Biochemist: The target is the Roadblock/LAMTOR2 domain-containing protein from Candidatus Methanomassiliicoccus intestinalis.

Target sequence: MSIDDIASIDGVISASLITRGGEYLEGTIPPDTRRDTFSAMSAIILGAAERSAIELNDSLLKVSVGFDSSLLMIFGLDSQCLMAVIGTPEADIDKIIETTRVWKGNSIKH

Starting minibinder: KKEYTIQIKFKIGGKPFTIEYTFKTDNEENLYRAAEYLKDVVKFEVGEPAGDPIEIEELSIRLTEN

Predicted starting complex, target first:
């Protein structure tokens, strides 16, 4: 099971593994995107969402950012990492979520 | 509990973005507070890596689950 499995889903442009501190680890980045800026912004956006979920004492279901007719989806993986997935509007969001959950289960054990 | 989406529309250096946060909750009052917090994070923290000013265009909350 690898990040390439997520990147191969229909409609996915890129999939990136990023630390909670905003550091890029591996994966792909779309053209014309600064890696360090993208990584830092993704970590900030998810961290704030997760703090809000704690205050709501409830579930965070989805975090997304729309831009340039693309959709960035941000998923928490564990205490150290997140996954950022960019797709077209036609991307199979349910498949992306499910595949990321399977990947998360494998990664947490290490 | 119900599914809500907090939507924030903003610009970084004139370029438009839309963030959506989706939560499942029965606490609508705290959801409003969460929306204000998230807006402040966007305004003061999200644009910092890019070095461009952030202009908040809209903050909204909608019910997204039936």
């Amino acid at each position: 099971m690898s990040i390439d499995d997520i990147a191969s889903i229909d409609g996915v442009i890129s999939a990136s593994l990023i630390t909670r501190g905003g550091e890029y680890l591996e994966g792909t980045i779309p053209p014309d995107t600064r890696r360090d800026t993208f990584s830092a912004m993704s970590a900030i956006i998810l961290g704030a969402a997760e703090r809000s979920a704690i205050e709501l004492n409830d579930s965070l279901l989805k975090v997304s950012v729309g831009f340039d007719s693309s959709l960035l989806m941000i998923f928490g993986l564990d205490s150290q990492c997140l996954m950022a997935v960019i797709g077209t509007p036609e991307a199979d969001i349910d498949k992306i979520i499910e595949t990321t959950r399977v990947w998360k289960g494998n990664s947490i054990k290490h | 509990k119900k599914e809500y989406t907090i939507q924030i529309k903003f610009k970084i250096g004139g370029k438009p973005f839309t963030i959506e946060y989706t939560f499942k909750t029965d606490n609508e009052e705290n959801l409003y507070r969460a929306a204000e917090y998230l807006k402040d994070v966007v305004k003061f923290e999200v644009g910092e890596p890019a070095g461009d000013p952030i202009e908040i265009e809209e903050l909204s909350i909608r019910l997204t689950e039936n």

Structural biologist: Every structure and binding effect here is computed, not measured.

Biochemist: What does E20A/V46K do to the binder?

Structural biologist: Predicted binding is much weaker. Ala20 keeps the backbone hydrogen bond to target Ser64, but Lys46 gives up valine's contact with target Met41, and binder Pro49 loses Thr37, Ala40 and Met41 on that same target helix. A charge probably suits this nonpolar patch poorly.

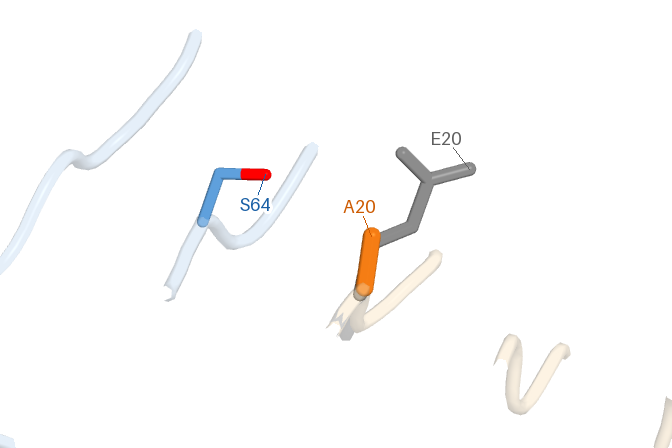
E20A beside target Ser64, with the old side chain gray, the new one orange and target residues blue. These views use one predicted model apiece and draw its polar contacts as dashes; the text counts only contacts that most of the models share.

Biochemist: And E20D/Y37W?

Structural biologist: It ranks about level, so the starting design remains the baseline. Asp20 still bonds to target Ser64 through its backbone, and on the binder's helix, Trp37 covers target Ala48 and Arg51 as tyrosine does.

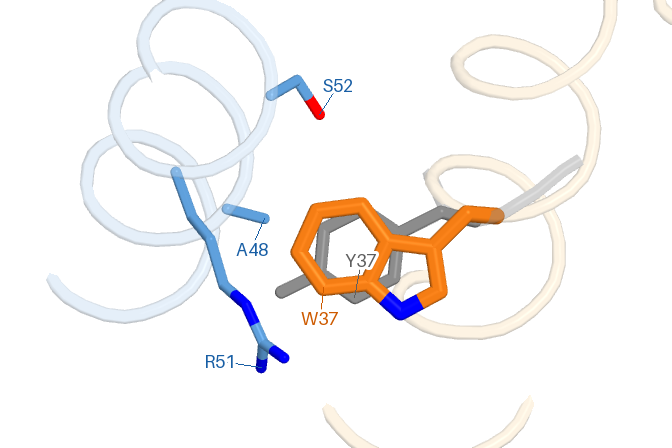
Y37W with target Ala48, Arg51 and Ser52.

Biochemist: How does F17Y/K24L fare?

Structural biologist: It is predicted to be tolerated, without gain. Both changes lie on the binder strand that pairs with the target's. Tyr17 retains the ring's contacts with target Val65 and Phe67, while Leu24, like lysine, touches target Leu61 and bonds to the Ser59 backbone.

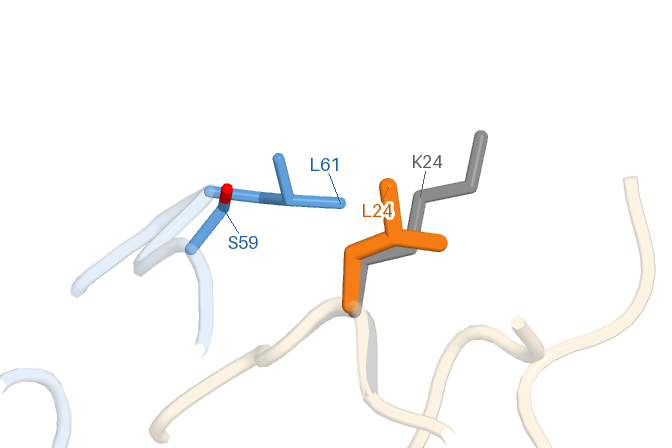
K24L with target Ser59 and Leu61.

Biochemist: What about A34I/E45L, in the binder's helix?

Structural biologist: Predicted binding is essentially unchanged. Ile34 reaches beyond target Leu56 to Ser52 and Glu55. Leu45 meets target Met41, Ile44 and Ile45, where glutamate only grazes Ile44. However, binder Val46 and Pro49 lose contacts with that helix, which may cancel the gains.

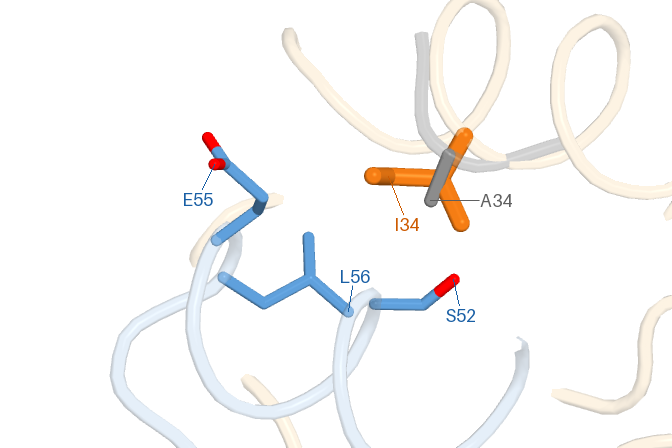
A34I with target Ser52, Glu55 and Leu56.

Biochemist: And the mutant D26T/E45D?

Structural biologist: It ranks alongside the baseline. Thr26, in a binder loop, removes a negative charge near target Asp58 and adds a backbone hydrogen bond to it, with no evident payoff. Asp45 stays at the fringe of target Ile44.

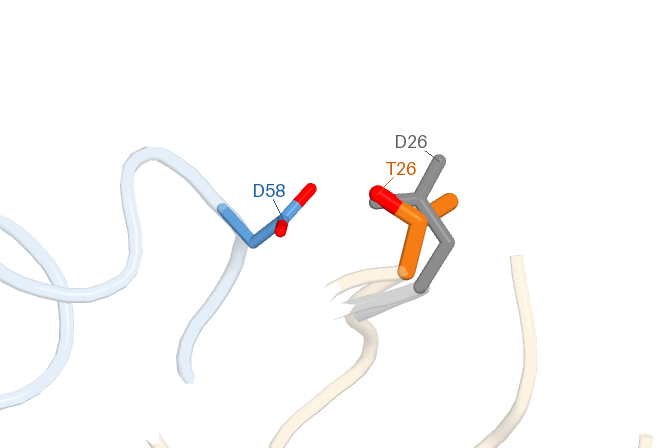
D26T next to target Asp58.

Biochemist: What happens with I19A/E45I?

Structural biologist: It underperforms badly in silico. Binder Ile19 ordinarily lies against target Ile45 and Val65, and alanine would fill less of that space. But the mutant has no reliably modelled placement, so contacts cannot explain the result.

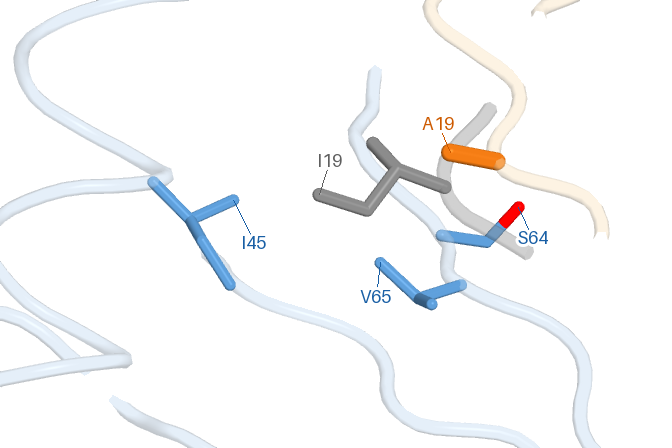
I19A with target Ile45, Ser64 and Val65.

Biochemist: How about Y21W/V46W?

Structural biologist: The pair is computed to be unfavorable. Trp21 keeps tyrosine's target partners, Ile45, Ala49 and Val63. Trp46 adds target Ile44 and Ile45 and a hydrogen bond to the Met41 backbone, but binder Pro49 loses target Thr37 and Ile44. The bulky rings may disturb the fit.

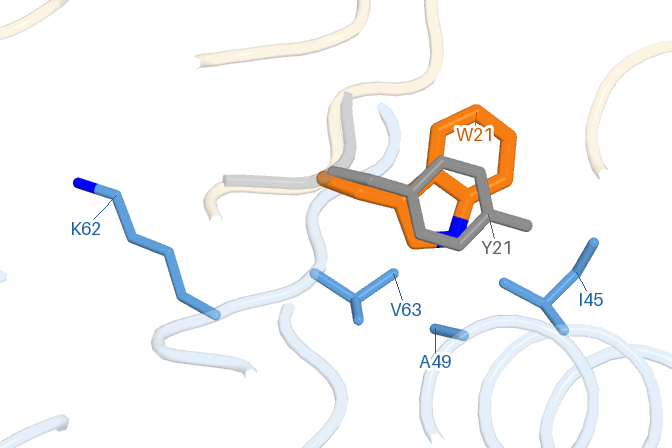
Y21W among target Ile45, Ala49, Lys62 and Val63.

Biochemist: And Y21F/A34V?

Structural biologist: Predicted binding is stronger, and this becomes the baseline. Phe21 holds the same target partners without a hydroxyl, plausibly suiting their nonpolar character. Val34 adds target Ser52 and Glu55 to alanine's Leu56 contact. The binder's loop also gains hydrogen bonds, from Asp26 to target Asp58 and from Asn27 to the Leu56 backbone. Neither change can take sole credit.

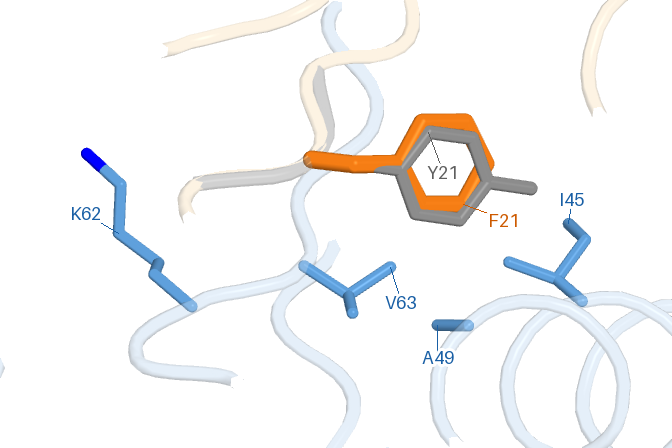
Y21F among target Ile45, Ala49, Lys62 and Val63.

Biochemist: What does T18V/K24R do on that background?

Structural biologist: It ranks about the same. Val18 preserves the backbone bond to target Gly66, and Arg24 preserves both the bond to target Ser59 and the Leu61 contact. Strand pairing uses main-chain atoms, which probably explains the tolerance.

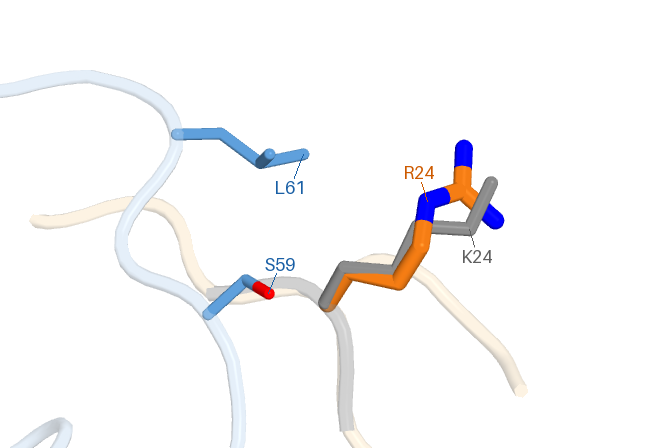
K24R with target Ser59 and Leu61.

Biochemist: And I19A/E45A?

Structural biologist: This mutant ranks lower. Ala19 loses target Ile45 and only brushes Ser64 and Val65, while binder Ala45 settles against target Ile44. Binder Phe17, Val34 and Val46 also lose target Val65, Glu55 and Ile45, respectively, suggesting a generally looser fit.

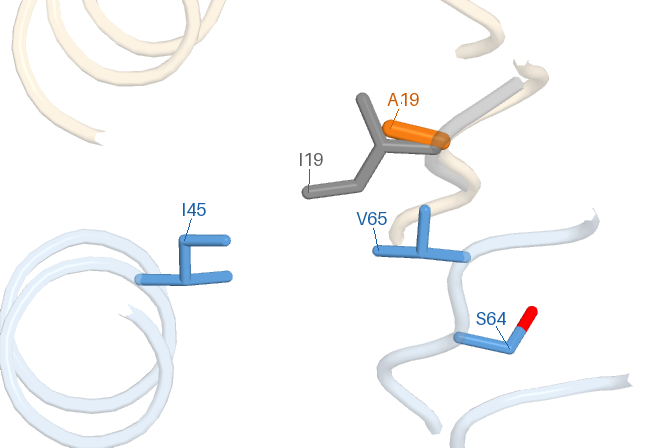
I19A near target Ile45, Ser64 and Val65.

Biochemist: What comes of F23Q/R33K?

Structural biologist: Predicted binding is weaker. Binder Phe23 nestles among target Ser52, Ala53, Leu56 and Leu60, whereas polar glutamine keeps only the leucines. Lys33 lacks arginine's salt bridge to target Glu55, and binder Lys24 loses its backbone bond to target Ser59. Either change could contribute.

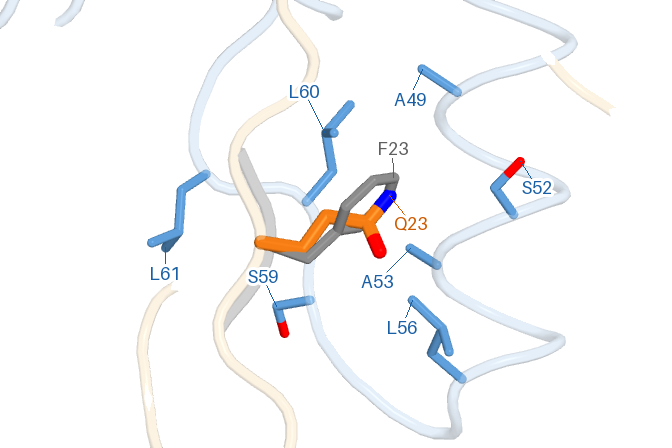
F23Q with target Ser52, Ala53, Leu56 and Leu60.

Biochemist: And F23L/Y37M?

Structural biologist: It is predicted to be severely damaging. Leu23 retains just Ala53 and Leu56 of the target pocket. Met37 touches target Ser52, abandoning tyrosine's Ala48 contact and hydrogen bond to Arg51. Binder residues 24 to 26 also lose hydrogen bonds to target Ser59 and Asp58. That region loosens with both Phe23 replacements, so the ring may anchor it.

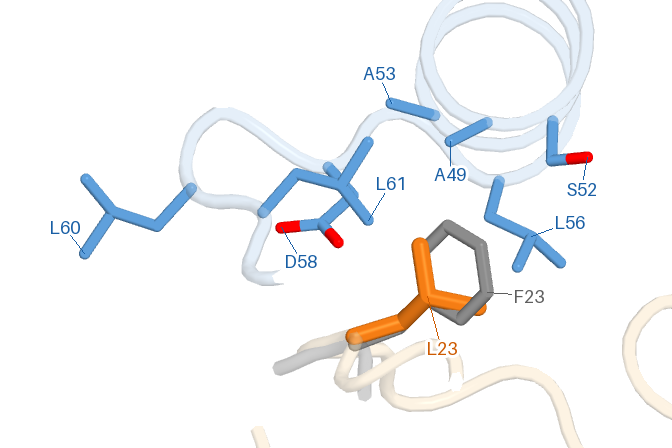
F23L with target Ser52, Ala53, Leu56 and Leu60.

Biochemist: How does K24R/P49V compare?

Structural biologist: It outperforms the baseline in silico and replaces it. Arg24 keeps lysine's contacts. Val49 covers target Thr37, Ala40, Met41 and Ile44 as proline does, though without the backbone bond to Thr37. K24R makes little difference alongside T18V, which points tentatively to P49V, but the contacts don't explain the gain.

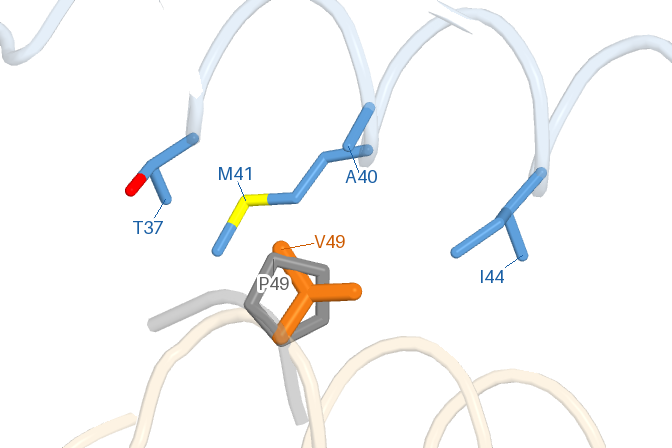
P49V against target Thr37, Ala40, Met41 and Ile44.

Biochemist: What about R33F/V49R from there?

Structural biologist: It underperforms in silico. Phe33 finds no lasting partner, though arginine only skims target Glu55 in this baseline. Arg49 keeps target Met41 and Ile44 but loses Thr37 and Ala40, and binder Asn27 no longer rests against target Leu56. A long, charged side chain probably fits valine's patch poorly.

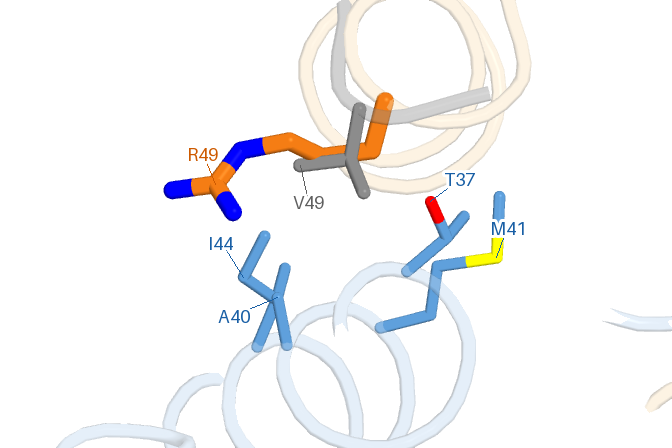
V49R with target Thr37, Ala40, Met41 and Ile44.

Biochemist: And L38M/E45I?

Structural biologist: It ranks far lower. Met38 adds target Ala49 to leucine's Ala48 contact, and binder Ile45 engages target Ile44. Yet binder Phe17 loses target Val65, and binder Thr25 and Asp26 lose hydrogen bonds to target Asp58. Both E45I mutants fall steeply, unlike those with leucine or aspartate there. Isoleucine's branching near the backbone may strain the helix, though E45I never appears alone.

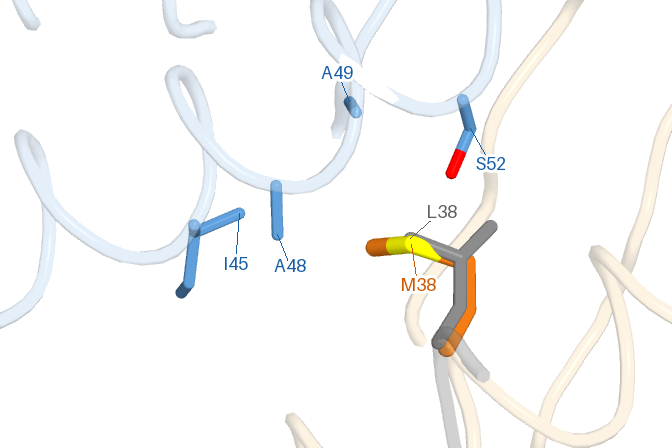
L38M with target Ile45, Ala48, Ala49 and Ser52.

Biochemist: What does I19A/E20D give?

Structural biologist: Predicted binding hardly moves. Ala19 again loses target Ile45 and only grazes Ser64 and Val65, while Asp20 maintains the backbone bond to Ser64. Losing isoleucine is therefore tolerable here, so the earlier I19A setbacks may owe something to the changes at binder position 45, or to the different baselines.

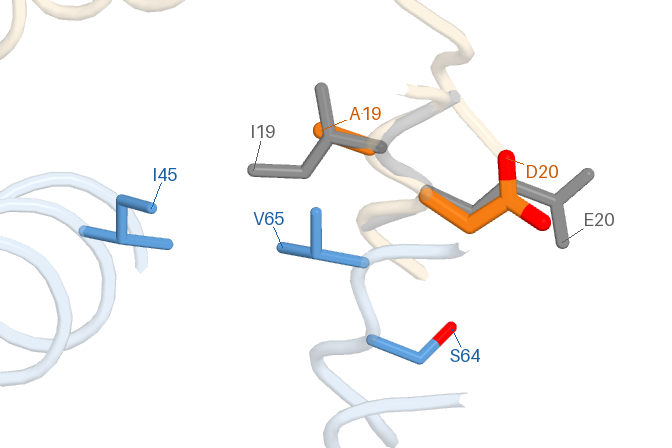
E20D and I19A with target Ile45, Ser64 and Val65.

Biochemist: Which design is best overall?

Structural biologist: The one carrying Y21F/K24R/A34V/P49V. It ranks far above the start, and its interface is confidently predicted.

Final sequence: KKEYTIQIKFKIGGKPFTIEFTFRTDNEENLYRVAEYLKDVVKFEVGEVAGDPIEIEELSIRLTEN

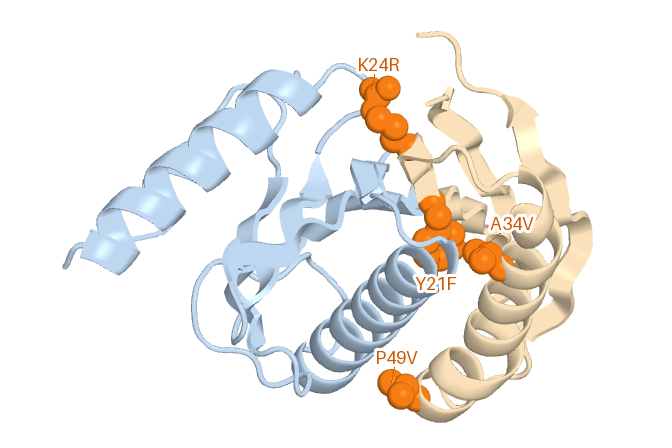
The final complex, with the target pale blue, the binder pale orange and side chains that differ from the start as orange spheres.

Biochemist: So what does this target want from a binder?

Structural biologist: The predictions favor a strand whose backbone, at binder positions 18, 20, 22 and 24, pairs with the target between Ser59 and Gly66. Side chains at 18, 20 and 24 have some freedom. Between them, the preference is for aromatic rings: phenylalanine or tyrosine at 17 against target Val65 and Phe67, Phe21 against target Ile45, Ala49 and Val63, and Phe23 by target Leu56 and Leu60.

On the binder's helix, they favor Val34 by target Leu56, an aromatic residue at 37 by target Ala48 and Arg51, and compact, nonpolar valines at 46 and 49 around target Met41.

They argue against positive charges at binder positions 46 and 49, tryptophans at 21 and 46 together, smaller or polar replacements for Phe23, and isoleucine at 45. Because all changes come in pairs, these individual preferences remain inferences.